The binder covers a broad, mostly helical surface of calerythrin, a calcium-binding protein from the Pseudonocardiaceae. Much of that surface is aromatic or aliphatic, with charged side chains among the greasy ones, and the 63-residue binder lays two helices against it.

Target sequence: MTTAIASDRLKKRFDRWDFDGNGALERADFEKEAQHIAEAFGKDAGAAEVQTLKNAFGGLFDYLAKEAGVGSDGSLTEEQFIRVTENLIFEQGEASFNRVLGPVVKGTWGMCDKNADGQINADEFAAWLTALGMSKAEAAEAFNQVDTNGNGELSLDELLTAVRDFHFGRLDVELLG

Starting binder: SNRAFRTMMKMLQALKNIFAERTRELLEGIASEERIEEAIRRVSNVLDFLMDWVYIAYVRANQ

The predicted pose of the binder on its target:
Amino acid sequence: MTTAIASDRLKKRFDRWDFDGNGALERADFEKEAQHIAEAFGKDAGAAEVQTLKNAFGGLFDYLAKEAGVGSDGSLTEEQFIRVTENLIFEQGEASFNRVLGPVVKGTWGMCDKNADGQINADEFAAWLTALGMSKAEAAEAFNQVDTNGNGELSLDELLTAVRDFHFGRLDVELLG
Amino acid sequence: SNRAFRTMMKMLQALKNIFAERTRELLEGIASEERIEEAIRRVSNVLDFLMDWVYIAYVRANQ
Repeated sequence: MTTAIASDRLKKRFDRWDFDGNGALERADFEKEAQHIAEAFGKDAGAAEVQTLKNAFGGLFDYLAKEAGVGSDGSLTEEQFIRVTENLIFEQGEASFNRVLGPVVKGTWGMCDKNADGQINADEFAAWLTALGMSKAEAAEAFNQVDTNGNGELSLDELLTAVRDFHFGRLDVELLG
Repeated sequence: SNRAFRTMMKMLQALKNIFAERTRELLEGIASEERIEEAIRRVSNVLDFLMDWVYIAYVRANQ
């Protein structure tokens, strides 16, 4: 069952990606989003990182299209998009989350990461948590829960794992309170 | 839990802020302020999608 709040957020997402306003999303719309990101960074269309980002967004479309029962050359209505995206959030396993959403986030990081190493400075992360209102003790605890390697740097993969664990792990069982 | 949800959302907001900072650092002196702001907006929208997942899962679980 879709809540009104969830539908509203996903409708706004649909509208953002429906560039021609025809009420349907196609693979080209997802690739266009990747292209717009690449253009904002001034990247050459033939650059490897641009192709990686386009493949990630196209892969997201391909997955949603498959779940909706349409082909990769088909289209998604707003209703289909909302339904299959919610299914991805609630009903699909951890592997689907990593396969679909992870590449989009990592590809986007690759556009802005000078070193392309996927590492996030732990001090910067902790400083932002404190700026966002966490106590020092809370920020340290949050960092320890994510930094599974204990090496003082935080990988994007570790952050995505924490998001997945929140979504599918022990925390969702206790929300019934 | 509500605390776990608030913690996760703050962690994602921190990540979003870091993406934005790195975008500005990369493009400053190279691109116009308008292009820098557009790049930040587009990068931020990707993180907003991830935050939507967490928010939607939390709201559904608390209904």

All structures and binding effects here come from computation rather than measurement. Each design makes one or two swaps in the best binder so far, the incumbent, and is compared with it.

## Design 1: position 17

Phenylalanine goes in place of Asn17, which rests against target Trp128 from the binder's first helix. On a quick pass, the swap is predicted to be binding-neutral. The ring keeps Trp128 and also reaches target Leu132, but the extra hydrophobic contact apparently adds little. The starting binder remains the incumbent.

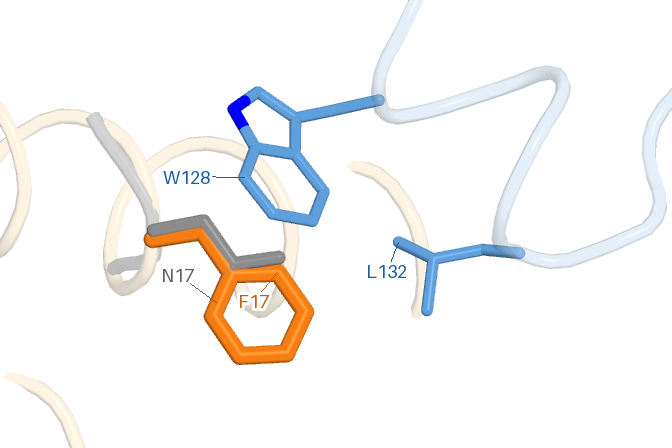
Phenylalanine in place of Asn17 beside Trp128 and Leu132, with the old side chain gray, the new one orange and target residues blue. Throughout, dashed lines are the polar contacts of just the one model drawn; the description keeps to bonds found in a majority of the models.

## Design 2: position 60

Next is tyrosine in place of Arg60, a second-helix residue that hydrogen-bonds to the backbone of target Met1 and leans on Phe90. As for the prediction, the binder ends up binding about as well as before. Tyrosine touches both residues without the hydrogen bond, perhaps an even trade of polar contact for packing. Arg60 stays.

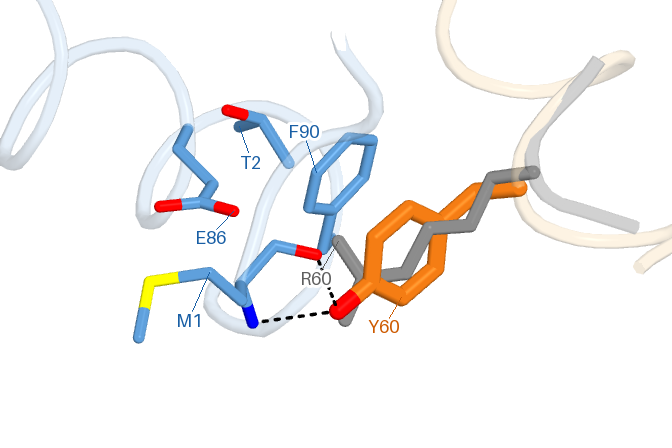
Tyrosine in place of Arg60, with target Met1, Glu86 and Phe90.

## Design 3: positions 12 and 13

This design puts isoleucine in place of Leu12, which touches target Val163, and leucine in place of Gln13, which touches target Leu132. According to the prediction, the pair makes the binder no better or worse at holding the target. Ile12 has no steady partner, while Leu13 keeps Leu132. Either both changes are minor or they cancel, and neither is kept.

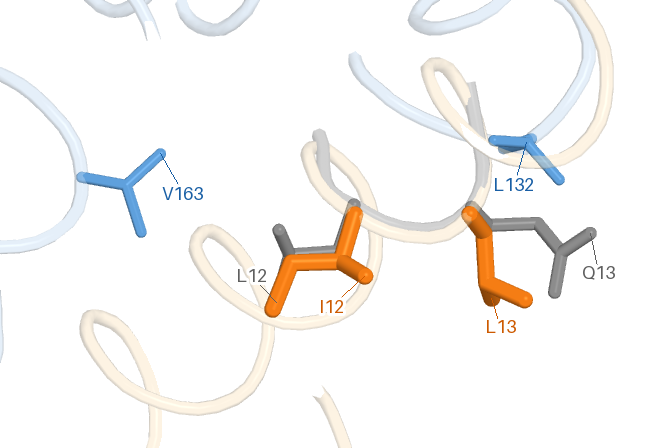
Isoleucine in place of Leu12 and leucine in place of Gln13, with target Val163 and Leu132.

## Design 4: position 53

Leucine goes in place of Trp53, which sits in the second helix against target Leu88, Ile89, Phe97 and Leu101. The variant is expected to gain affinity for the target, and it becomes the incumbent.

Leucine gives up Phe97 but keeps the aliphatic partners, and binder Val59 now meets target Thr2. Some packing is lost elsewhere, so added contact is not the explanation. Possibly the rigid indole is too bulky here, and a smaller hydrophobe lets the helix settle more comfortably.

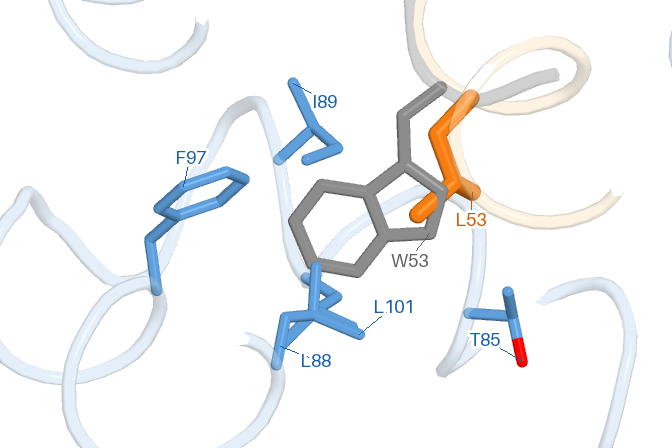
Leucine in place of Trp53, among target Leu88, Ile89, Phe97 and Leu101.

## Design 5: position 14

Here we have methionine in place of Ala14, a first-helix residue facing target Phe125 and Leu129. At a quick look, the swap seems binding-neutral in the model. The longer chain adds target Trp128 and Leu159, but binder Ile18 loses Glu124 and Phe125, and binder Glu21 loses its hydrogen bond to Trp128. Methionine may gain its contacts at its neighbors' expense. Ala14 stays.

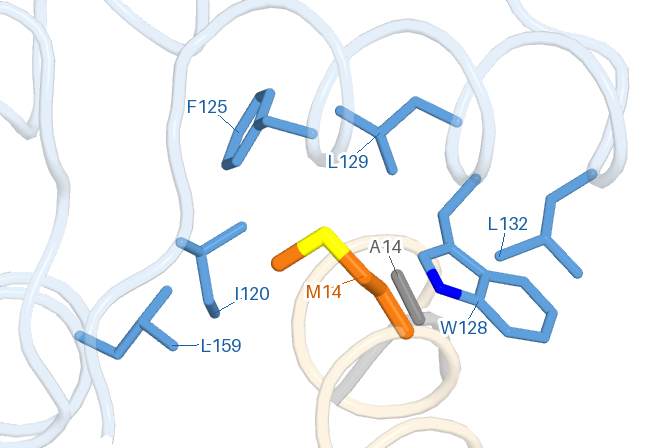
Methionine in place of Ala14, near target Phe125, Trp128, Leu129 and Leu159.

## Design 6: positions 1 and 11

The swaps are tryptophan in place of Ser1, at the binder's tip with no steady target contact, and isoleucine in place of Met11, which packs against target Phe125 and Val146. With these, the binder ends up binding worse in the prediction, so both are dropped.

Trp1 finds no lasting partner either, and Ile11 keeps only Phe125. A shorter, beta-branched side chain plausibly underfills this pocket, though the two swaps are not tested separately.

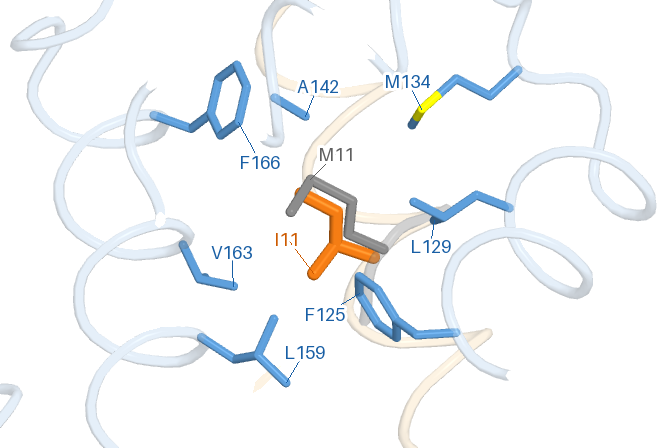
Isoleucine in place of Met11, with target Phe125, Leu129, Val163 and Phe166.

## Design 7: position 35

Leucine goes in place of Arg35, a second-helix residue that hydrogen-bonds to the backbone of target Glu39 and touches Ala40. According to the prediction, the binder holds the target no better or worse. Leucine cannot make that bond and only grazes Ala40, which suggests the arginine's contacts contribute little. The incumbent stands.

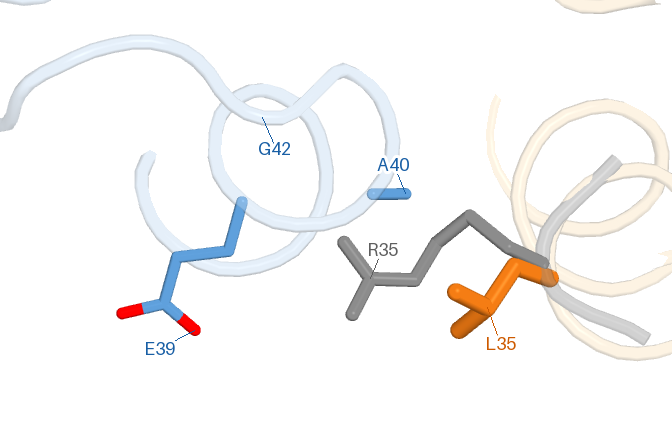
Leucine in place of Arg35, beside target Glu39 and Ala40.

## Design 8: position 26

This one tries alanine in place of Leu26, which lies late in the first helix against target Phe41, Cys112 and Lys114. The variant is expected to keep the incumbent's affinity. Alanine loses Phe41 and merely brushes the others, so this patch probably carries little load. With nothing gained, Leu26 stays.

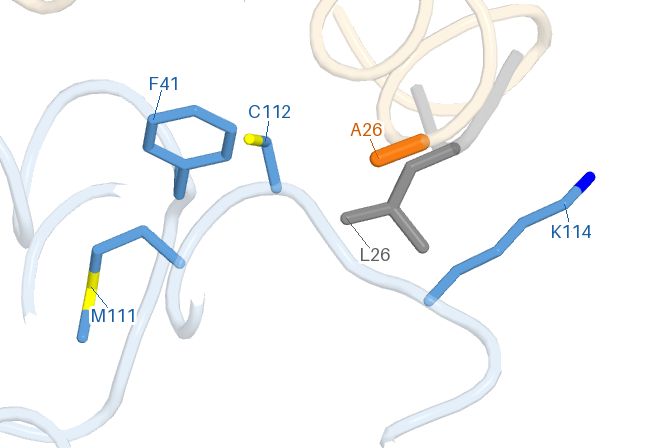
Alanine in place of Leu26, with target Phe41, Cys112 and Lys114.

## Design 9: positions 21 and 26

Now it is isoleucine in place of Glu21 and valine in place of Leu26. The glutamate packs against and hydrogen-bonds to target Trp128, close to the like charge of target Glu124, while the leucine touches target Phe41, Cys112 and Lys114. A quick pass predicts no real change in binding.

Valine keeps the leucine's partners, and isoleucine still touches Trp128. Removing the charge repulsion may simply offset losing the hydrogen bond. Neither swap carries forward.

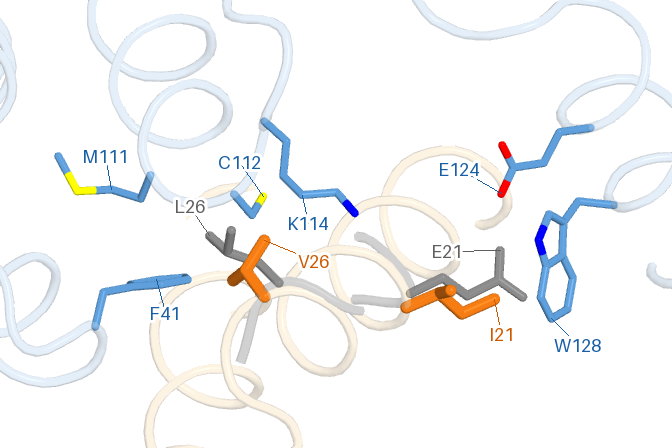
Isoleucine in place of Glu21 and valine in place of Leu26, with target Glu124, Trp128, Phe41 and Cys112.

## Design 10: position 48

Tryptophan goes in place of Asp48, a second-helix residue in only glancing contact with target Arg13. As for modelled binding, the design ends up about where the incumbent is. Even the large indole just skims Arg13, so the position likely offers little access to the target. Asp48 stays.

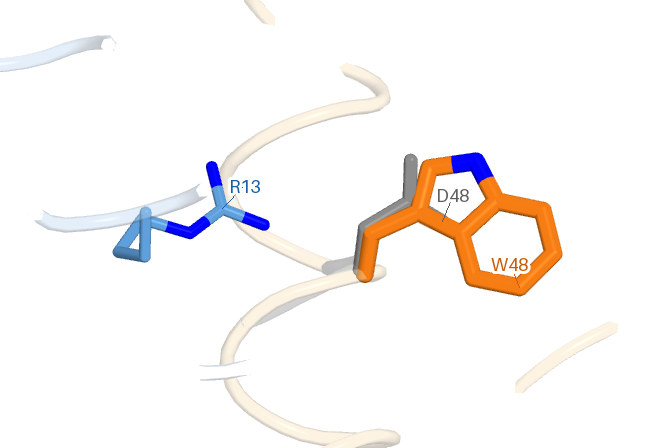
Tryptophan in place of Asp48, near target Arg13.

## Design 11: position 57

The swap is serine in place of Ala57, which in the incumbent touches target His167. According to the prediction, the binder's hold is neither stronger nor weaker. Serine contacts target Phe90 instead and gains no hydrogen bond to the target, so its hydroxyl appears to offer nothing extra. Alanine is retained.

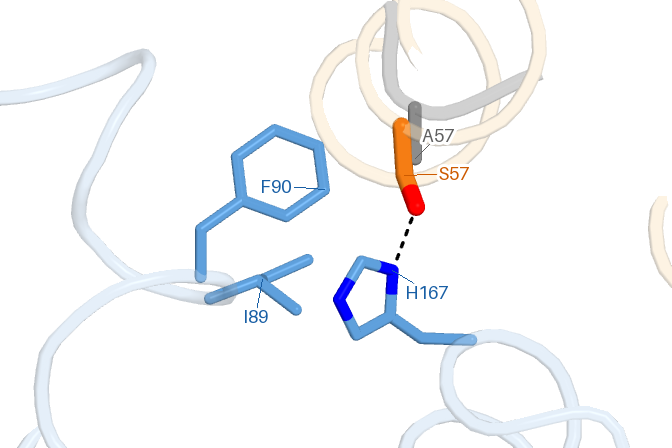
Serine in place of Ala57, with target Ile89, Phe90 and His167.

## Design 12: positions 19 and 23

This design has tyrosine in place of Phe19, which nestles against target Thr108, Trp109 and Cys112, and phenylalanine in place of Thr23, which touches target Phe41. The variant is predicted to lose a great deal of affinity, and it is discarded.

Tyr19 keeps only Trp109, while Phe23 touches Phe41 and Cys112. Binder Ile18, Arg22 and Leu26 each lose packing too. The hydroxyl may suit this greasy site poorly, or the new ring one turn away may crowd it; the pair cannot tell us which.

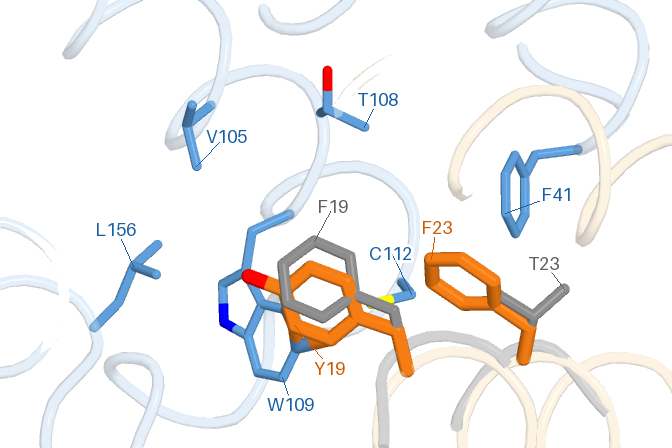
Tyrosine in place of Phe19 and phenylalanine in place of Thr23, with target Phe41, Thr108, Trp109 and Cys112.

## Design 13: positions 17 and 19

Arginine goes in place of Asn17, next to target Trp128, and methionine in place of Phe19, against target Thr108, Trp109 and Cys112. On a quick pass, the computed effect on binding is neutral. Both newcomers keep those partners. Position 19 thus seems to need a well-fitting nonpolar group rather than a ring specifically, and position 17 again looks permissive. The incumbent is unchanged.

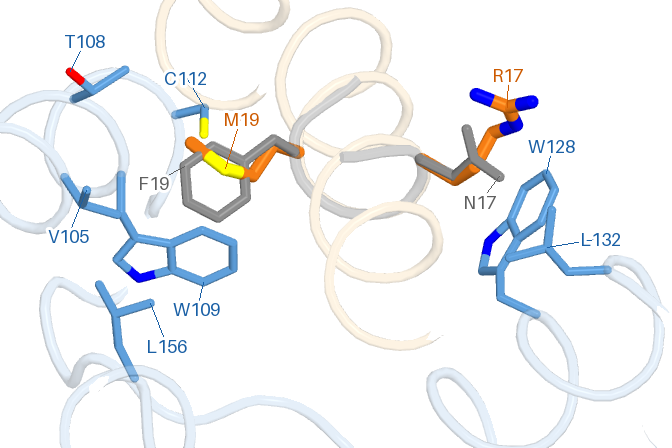
Arginine in place of Asn17 and methionine in place of Phe19, with target Trp128, Thr108, Trp109 and Cys112.

## Design 14: positions 22 and 23

Here it is alanine in place of Arg22 and aspartate in place of Thr23. The arginine packs against target Trp109 and Cys112 and forms a salt bridge with Glu124; the threonine touches target Phe41. As for the outcome, the binder is predicted to bind worse, and neither swap is kept.

The packing partners remain, but the salt bridge is gone and a carboxylate now sits against a hydrophobic ring. Either could account for the loss.

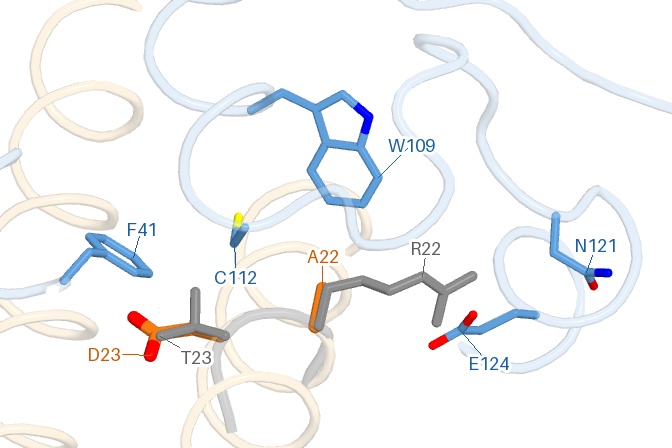
Alanine in place of Arg22 and aspartate in place of Thr23, with target Phe41, Trp109, Cys112 and Glu124.

## Design 15: positions 11 and 54

This design puts tyrosine in place of Met11, which touches target Phe125 and Val146, and phenylalanine in place of Val54, which touches target Phe166. According to the prediction, the pair makes the binder better at holding the target. Both swaps enter the new incumbent.

Tyr11 now spans target Phe125, Leu129, Ala142, Ala162, Val163 and Phe166. From the other helix, Phe54 reaches target Ile89, Phe97, Val163 and His167. The rings probably fill hydrophobic space that the smaller residues leave open, though neither can be credited alone.

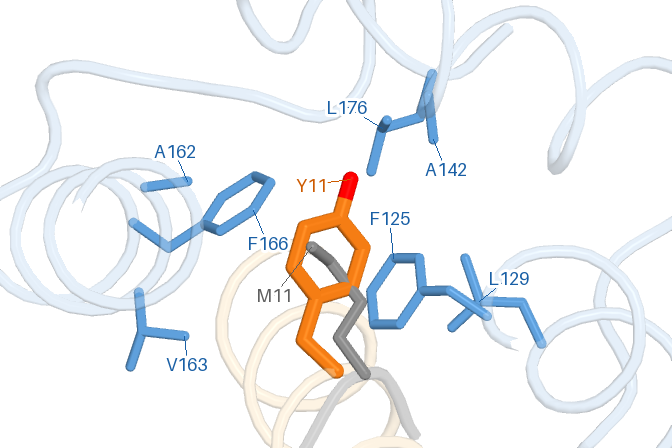
Tyrosine in place of Met11, among target Phe125, Leu129, Ala142, Val163 and Phe166.

## Design 16: position 63

Asparagine goes in place of Gln63, the binder's C-terminal residue, which touches target Thr3. The variant is expected to match the incumbent's affinity. The shorter amide has no steady contact, suggesting that this tail interaction is dispensable. Gln63 stays.

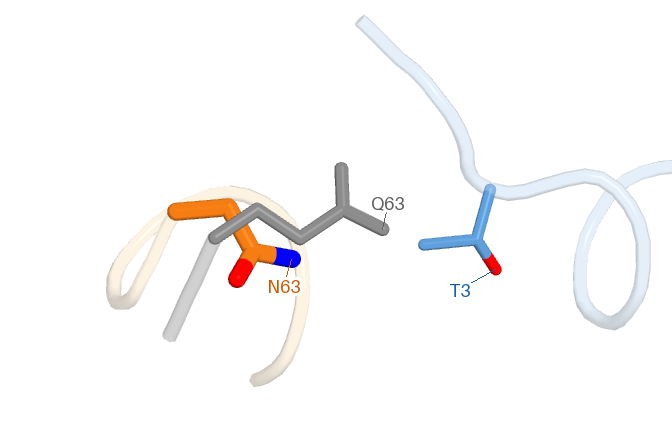
Asparagine in place of Gln63, near target Thr3.

## Design 17: position 8

The swap is isoleucine in place of Met8, a first-helix residue lying against target Val163, Phe166 and His167. A quick pass predicts that it helps binding, and it is kept.

Isoleucine has the same partners, so the contacts do not explain the gain. A compact, less flexible side chain might fit better or give up less freedom on binding.

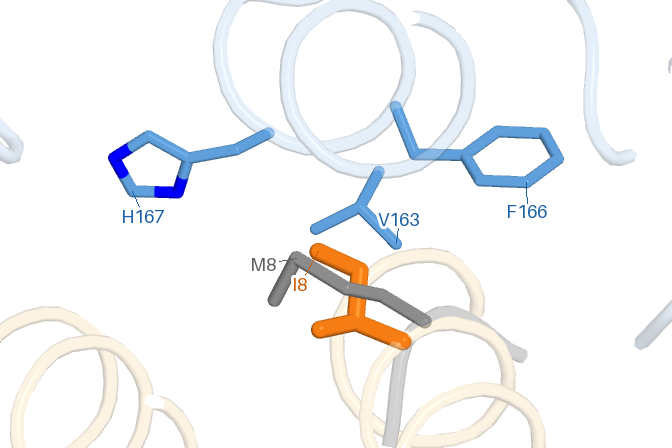
Isoleucine in place of Met8, with target Val163, Phe166 and His167.

## What the predictions favor

The best binder overall is design 17, carrying Ile8, Tyr11, Leu53 and Phe54. It is predicted to bind far better than the starting design, with a confidently modelled interface.

Final binder: SNRAFRTIMKYLQALKNIFAERTRELLEGIASEERIEEAIRRVSNVLDFLMDLFYIAYVRANQ

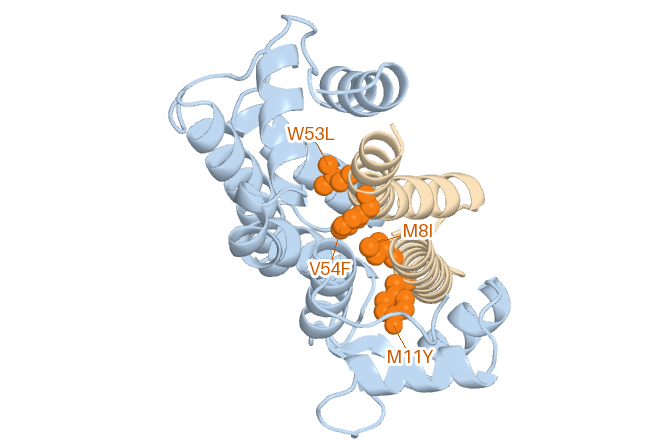
The whole final complex, with the target pale blue, the binder pale orange and the side chains that differ from the start as orange spheres.

The predictions favor hydrophobic side chains sized to their sites. Around target Val163, Phe166 and His167, that means a compact isoleucine at binder position 8, plus aromatics at 11 and 54, supported as a pair. Next door, against target Ile89, position 53 does better with leucine than tryptophan.

Binder position 19 appears to want a nonpolar side chain, phenylalanine or methionine, against target Thr108, Trp109 and Cys112. Nearby, the predictions favor keeping binder Arg22, paired with target Glu124, and the small, uncharged Thr23. Binder Asp52 forms salt bridges with target Arg9 and Arg13 in both the starting and final models, though no swap tests it.

Each predicted loss comes from a double swap, so the things to avoid are combinations: Tyr19 with Phe23 above all, then Ala22 with Asp23, and Trp1 with Ile11. Swaps at binder positions 17, 26, 35, 48, 57, 60 and 63 leave predicted binding about the same, so the models favor attention to fit in the hydrophobic core over extra contacts at those sites.